The starting design was a nanobody modelled against a helical surface of the bacterial flagellar protein FliT, which it met with all three CDR loops and part of its framework. All structures and binding effects described here were computed, and none was measured.

Target sequence: MEDLKQLLLRCEVYLQQGDWDKLTETLNGIGQEHFKKLDLQTAQECLRIIEHLIAEGERARNKLAESLVNLKRFKEGYGI

Starting nanobody: EVQLVESGGGLVQPGRSLTLSCAASGFTISNNRMGWYRQAPGKQRELVAAILDTATAYADSVKGRFTISRDNAKNSIYLQMNSLRPEDTALYYCAAYVSLSGPYKRYWGQGTQVTVSS

Residues are numbered sequentially along each chain, not by an antibody scheme. In CDR2, Leu52 lay against target Lys5, Leu9, Glu45 and Ile49, while Asp53, Ala55, Thr56 and Ala57 ran along target Lys5, Gln6 and Leu9. In CDR1, Asn31 hydrogen-bonded to target Gln41 and Arg48, and Arg33 formed a salt bridge with target Glu12. CDR3 placed Tyr97 on target His52 and Tyr104 on target Arg48. Framework Leu47 covered target Glu12, Val13 and Gln16, and framework Asp60 made a backbone hydrogen bond with target Gln17.

With L52A, the first design was predicted to rank alongside the parent sequence, meaning the best design so far, which was replaced only when a swap improved on it. The smaller CDR2 side chain still touched target Lys5 and Leu9 but no longer reached Glu45 or Ile49. Binder Arg33 gained contact with target Leu9, and a hydrogen bond to target Arg48 passed from binder Asn31 to Tyr104. These adjustments may have offset the lost packing.

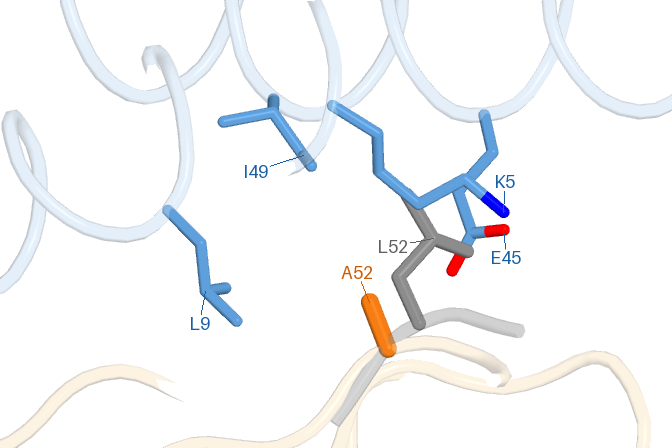
The L52A swap, with the old side chain in gray, the new one in orange, and target Lys5, Leu9, Glu45 and Ile49 in blue. Each close-up shows one of several predicted models, with close polar atoms joined by dashes; some don't hold up in repeat predictions, and the text doesn't count them.

Y97T was a computed regression from the parent sequence. The CDR3 tyrosine had both rested against target His52 and hydrogen-bonded to it, and with threonine the binder could not be placed reliably. Threonine retains a hydroxyl but lacks the ring and its reach, which probably mattered here.

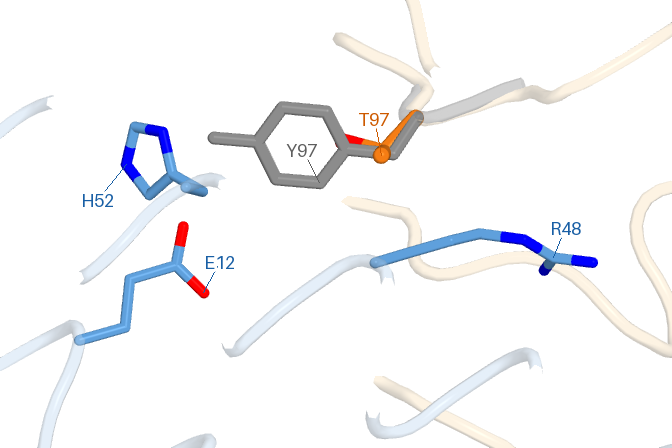
The Y97T swap in superposed models, with target Glu12, Arg48 and His52.

The L52I design was classed as affinity-reducing in the predictions. No dependable binding mode emerged to compare with leucine's fit among target Lys5, Leu9, Glu45 and Ile49. Since alanine had been tolerated, lost packing alone seemed an unlikely cause. Isoleucine branches next to the backbone, and that shape may have suited the site poorly.

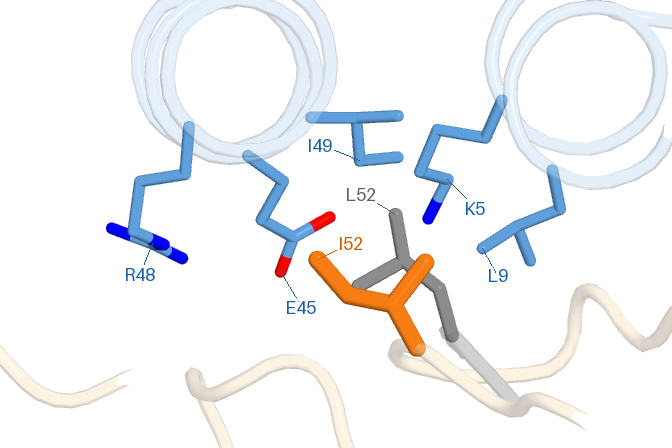
The L52I swap among target Lys5, Leu9, Glu45, Arg48 and Ile49.

Predicted binding held steady with K105R. Neither lysine nor arginine made a lasting contact with the target from this CDR3 position, so exchanging one positive side chain for another presumably left the interface undisturbed.

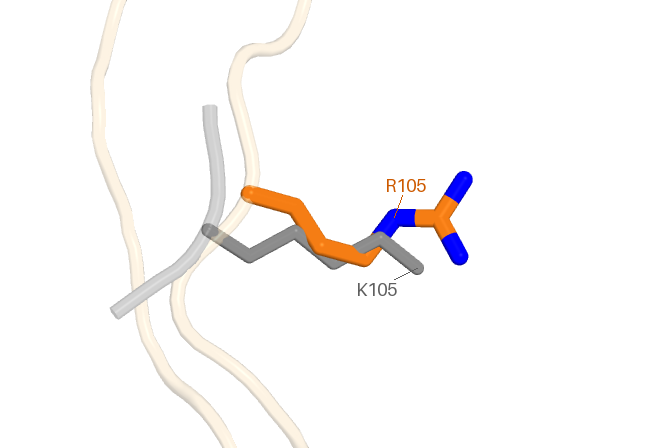
The K105R swap, with no target residue close enough to be drawn.

The L52R swap greatly reduced the predicted affinity for the target. It put a long, charged side chain where leucine had touched the hydrophobic target residues Leu9 and Ile49, and the binder's position became uncertain. Although target Glu45 offered a possible charge partner, crowding and repulsion from target Lys5 may have outweighed it.

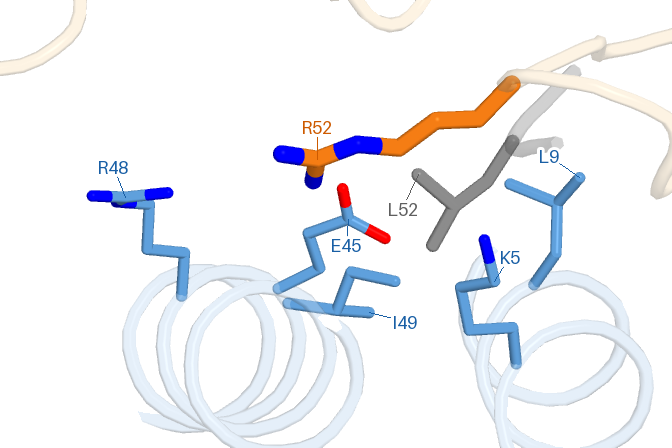
The L52R swap with target Lys5, Leu9, Glu45, Arg48 and Ile49.

In this binder, A57W did not appreciably alter modelled binding. The CDR2 alanine had touched target Leu9, whereas tryptophan reached Val13 as well and the binder shifted. Binder Asn31 gained packing against target Arg48, as did binder Ala55 against target Leu9, but binder Leu47 left target Gln16 and binder Leu52 left target Glu45. The large ring appeared to redistribute contacts without a net benefit.

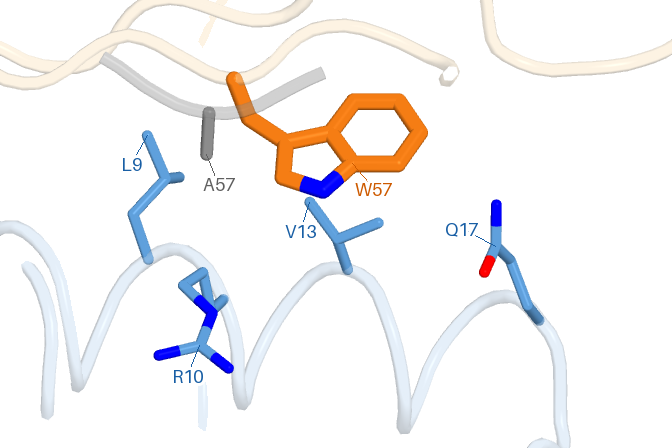
The A57W swap beside target Leu9, Arg10, Val13 and Gln17.

With A55Q, the binder was expected to rank below the parent sequence. Alanine had sat against target Lys5 and Gln6 from CDR2, and the glutamine design gave no trustworthy arrangement on the target. A flexible, neutral polar group may have disturbed that close fit without supplying a compensating interaction.

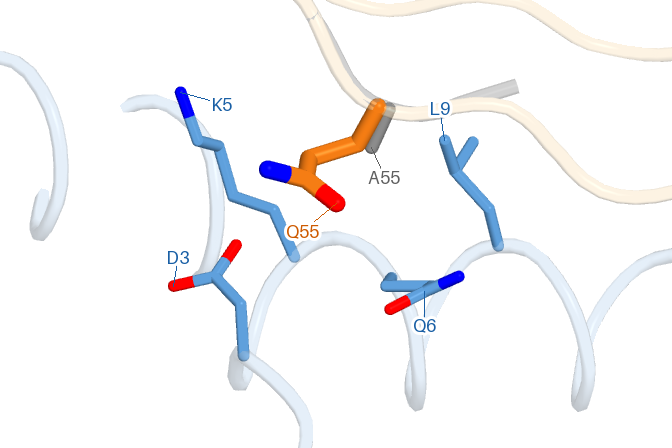
The A55Q swap near target Asp3, Lys5, Gln6 and Leu9.

N32W marked a step back from the parent sequence in predicted binding. The CDR1 asparagine had only grazed target Arg48, yet with tryptophan the complex could not be modelled with confidence. So slight a contact did not explain the loss, although the bulky ring may have crowded the loop or the nearby interface.

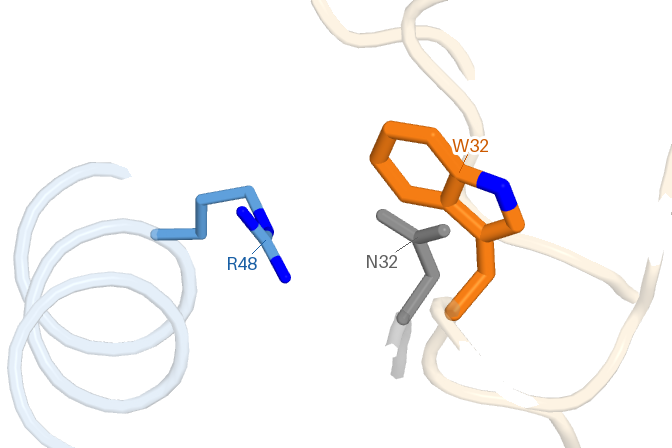
The N32W swap next to target Arg48.

The Y104E design was classed as strongly affinity-enhancing in the predictions. Tyrosine had leaned on target Arg48 from CDR3, whereas glutamate made only marginal contact with it. Elsewhere, binder Arg33 gained packing against target Leu9, and framework Glu46 and the Leu47 backbone formed hydrogen bonds to target Gln17, while binder Asn31 lost its backbone bond to target Arg48. A negative charge near that arginine, together with better seating of the framework, plausibly accounted for the gain. This design became the parent sequence.

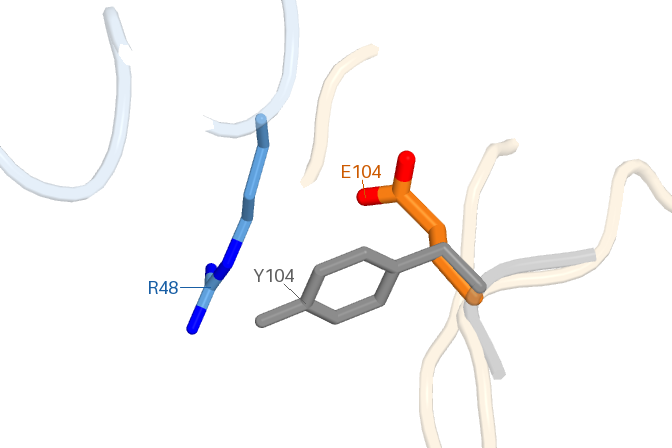
The Y104E swap in superposed models, with target Arg48.

Computed binding worsened sharply when R33N was added to the new parent. The CDR1 arginine had formed a salt bridge with target Glu12 while lying against Leu9 and Ile49, and asparagine kept only a hydrogen bond to Glu12. Binder Asn31 also lost its bond to target Gln41, and binder Leu52 its contact with target Glu45. Both the charge and the length of arginine probably contributed, although this swap could not separate them.

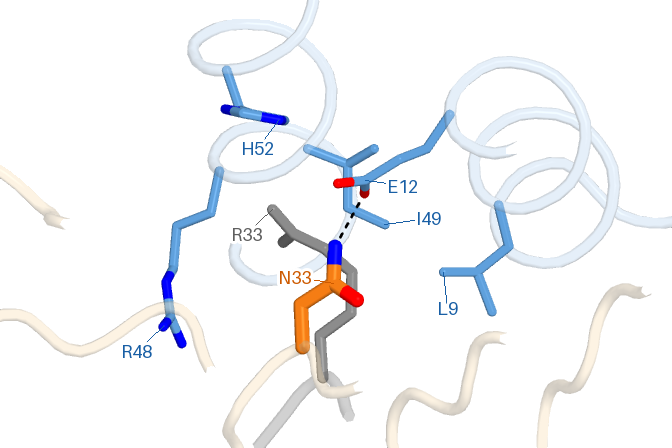
The R33N swap with target Leu9, Glu12, Arg48, Ile49 and His52.

The E104W swap lowered the expected affinity by a wide margin. Tryptophan lay against target Glu45 and Arg48, making more local contact than glutamate had, but binder Glu46, Leu47 and Ala59 all lost their hold on target Gln17. With both tyrosine and tryptophan far behind glutamate, this position appeared to benefit more from negative charge than from aromatic surface.

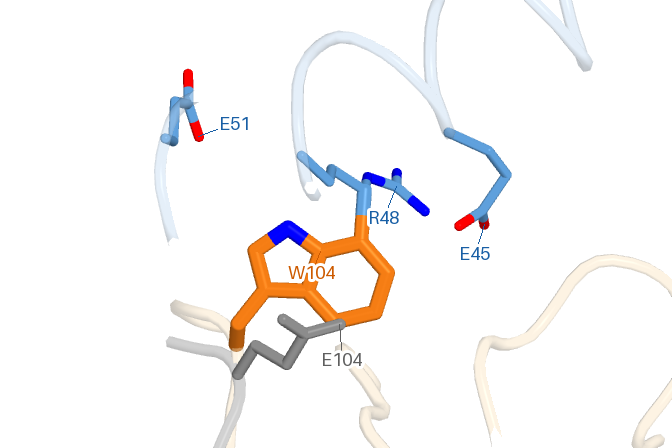
The E104W swap beside target Glu45, Arg48 and Glu51.

In this binder, A57V severely reduced predicted binding. Alanine had fitted against target Leu9 and Arg10 in the parent sequence, and the valine design found no well-defined position. Size alone was a poor explanation, because tryptophan had been tolerated here, albeit in the earlier parent. As with isoleucine at binder position 52, branching beside the backbone may have been the difficulty.

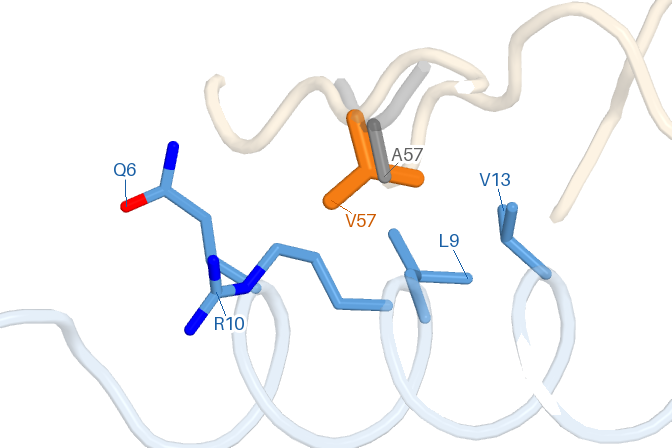
The A57V swap near target Gln6, Leu9, Arg10 and Val13.

With D53Q, the modelled binder ranked below the parent sequence. The salt bridge from the CDR2 aspartate to target Lys5 gave way to hydrogen bonds from glutamine to target Lys5 and Glu45. Reaching an additional partner apparently did not make up for losing the charge pair.

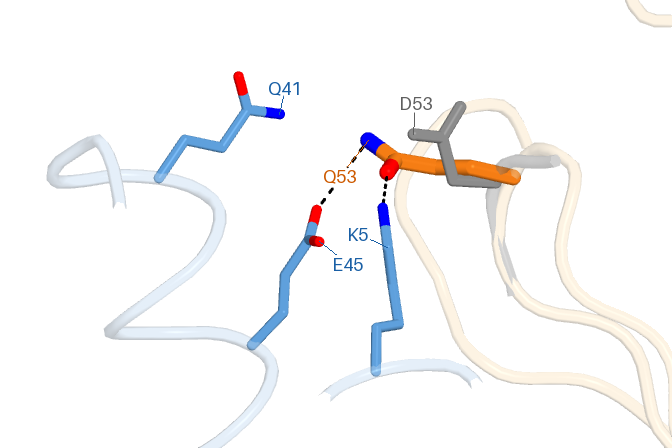
The D53Q swap with target Lys5, Gln41 and Glu45.

R106H brought essentially no change from the parent sequence in computed binding. The CDR3 arginine had only brushed target Gln16, and histidine made no persistent contact. Binder Arg33 lost its packing against target Leu9, seemingly at little cost.

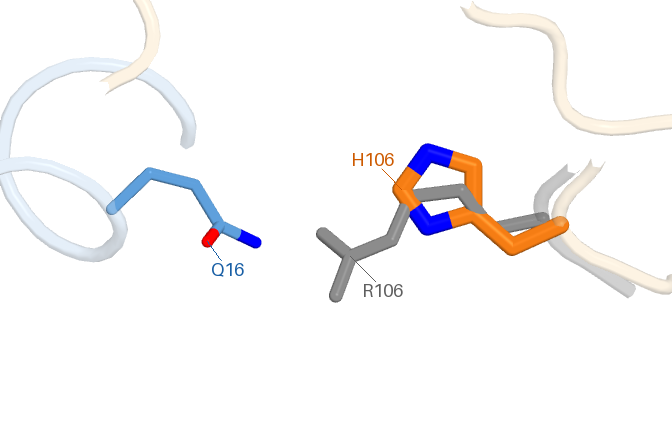
The R106H swap near target Gln16.

The predictions classed A55G as strongly affinity-reducing. Without the methyl group, packing against target Lys5 and Gln6 dwindled to faint contact with Gln6 and Leu9, and binder Ala50 also lost touch with target Leu9. Glycine may have both left a gap and made CDR2 more flexible.

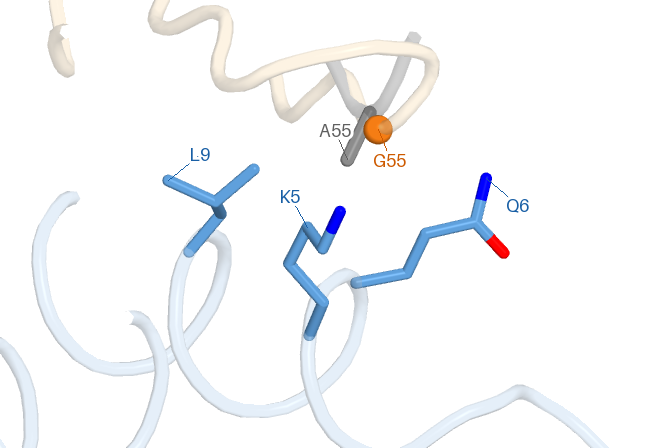
The A55G swap beside target Lys5, Gln6 and Leu9.

Modelled binding stayed level with T56S. Threonine and serine made the same backbone hydrogen bond to target Gln6. Because this CDR2 contact ran through the main chain, the threonine methyl group was probably dispensable.

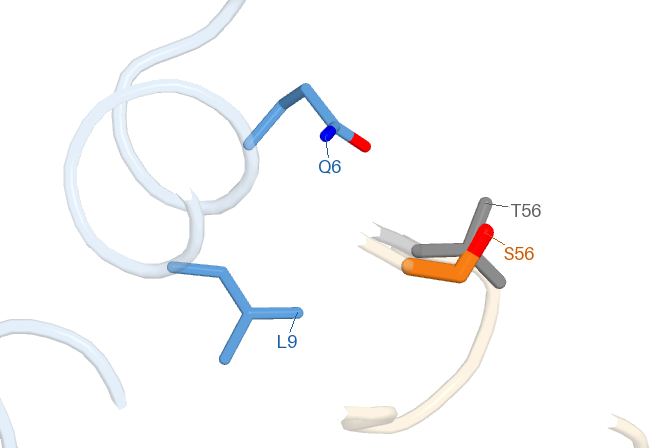
The T56S swap with target Gln6 and Leu9.

The R106Y swap reduced the predicted affinity for the target. Where arginine had scarcely reached target Gln16, tyrosine hydrogen-bonded to target Glu12, Gln16 and His52 and rested against His52, while binder Leu52 lost contact with target Glu45. The contacts did not readily explain the decline. One possibility was that tyrosine competed for target groups already served by binder Arg33 and Tyr97, which arginine and histidine at this position had left alone.

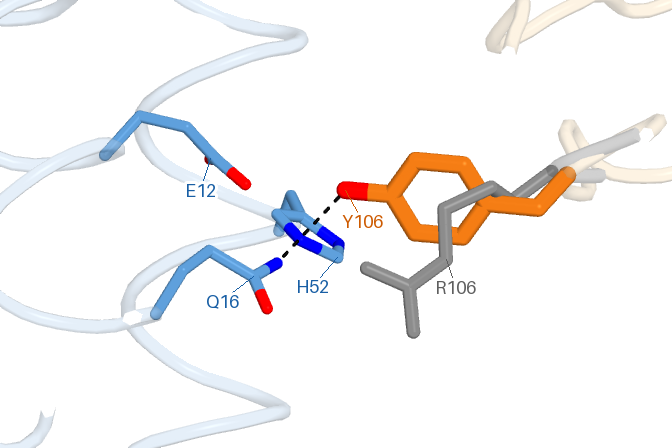
The R106Y swap among target Glu12, Gln16 and His52.

In this binder, S99L boosted predicted binding. The CDR3 serine had made no stable contact, whereas leucine packed against target Arg48. That arginine also gained a hydrogen bond with binder Asn32 and backbone hydrogen bonds with binder Asn31 and Tyr97, although binder Arg33 lost contact with target Leu9. Leucine may have supported the aliphatic part of the target arginine and so positioned its charged tip for these bonds. The Y104E/S99L design became the parent sequence.

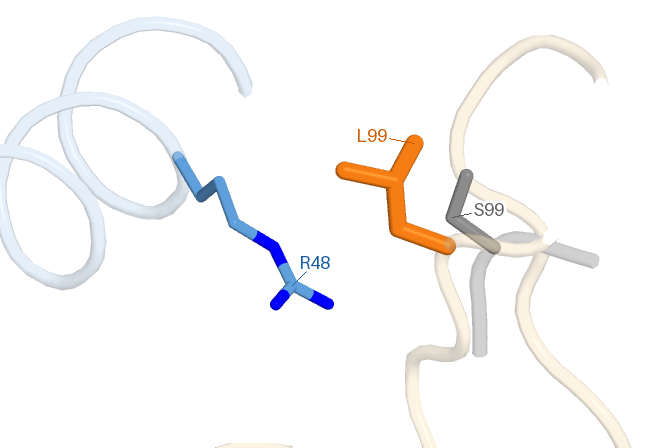
The S99L swap next to target Arg48.

With A55R, the binder was predicted to rank about level with this parent. Arginine preserved alanine's contacts with target Lys5 and Gln6 and added packing and a salt bridge with target Asp3, but it also brought positive charge close to Lys5. Binder Arg33 regained target Leu9 and binder Tyr97 bonded to target Glu12, while the hydrogen bonds from binder Asn31 and Asn32 to the target were lost. Gains and losses appeared to cancel, and the swap was not kept. The salt bridge might explain why arginine was tolerated when glutamine, in an earlier parent, was not.

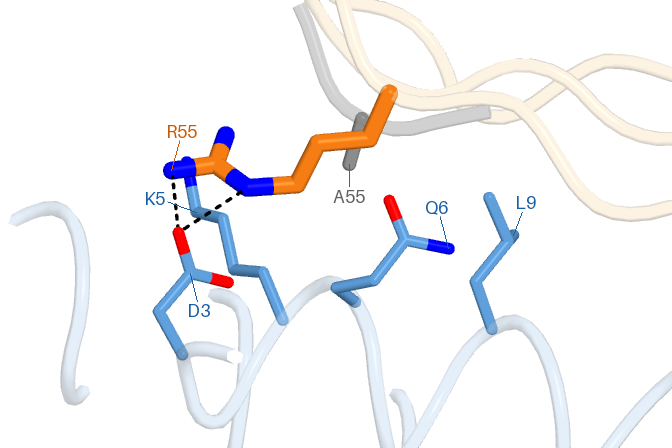
The A55R swap near target Asp3, Lys5, Gln6 and Leu9.

The best design overall carried Y104E/S99L. It was predicted to bind far better than the starting nanobody, and its interface was modelled with moderate confidence.

Final nanobody: EVQLVESGGGLVQPGRSLTLSCAASGFTISNNRMGWYRQAPGKQRELVAAILDTATAYADSVKGRFTISRDNAKNSIYLQMNSLRPEDTALYYCAAYVLLSGPEKRYWGQGTQVTVSS

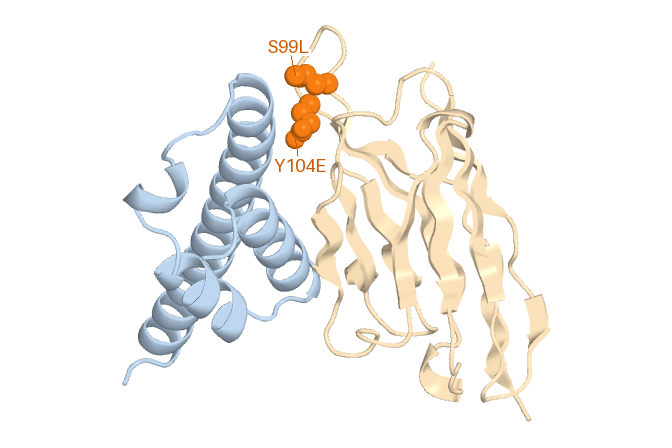
The whole final complex, with the target in pale blue, the binder in pale orange and the Y104E/S99L side chains as orange spheres.

Taken together, the predictions favored a binder that complemented the charges on the FliT helices and surrounded target Arg48. They preferred an acidic side chain at binder position 104, which formed a salt bridge with that arginine in the final model, and a hydrophobic leucine at position 99 to lie against it, with binder Asn31 and Asn32 supplying hydrogen bonds. They also favored keeping the long, positive binder Arg33 opposite target Glu12, the negative binder Asp53 opposite target Lys5, and the aromatic binder Tyr97 on target His52. Contacts from framework Glu46 and Leu47 to target Gln17 accompanied the large gain, although neither position was varied directly.

Along target Lys5, Gln6 and Leu9, the predictions supported retaining binder Leu52, Ala55 and Ala57. Alanine at binder position 52, arginine at 55 and tryptophan at 57 were tolerated without benefit, as were conservative swaps at 56 and 105 and histidine at 106. They disfavored β-branched side chains at 52 and 57, arginine at 52, glycine or glutamine at 55, and large aromatic rings at 32, 104 and 106, even where such a ring added contacts with the target.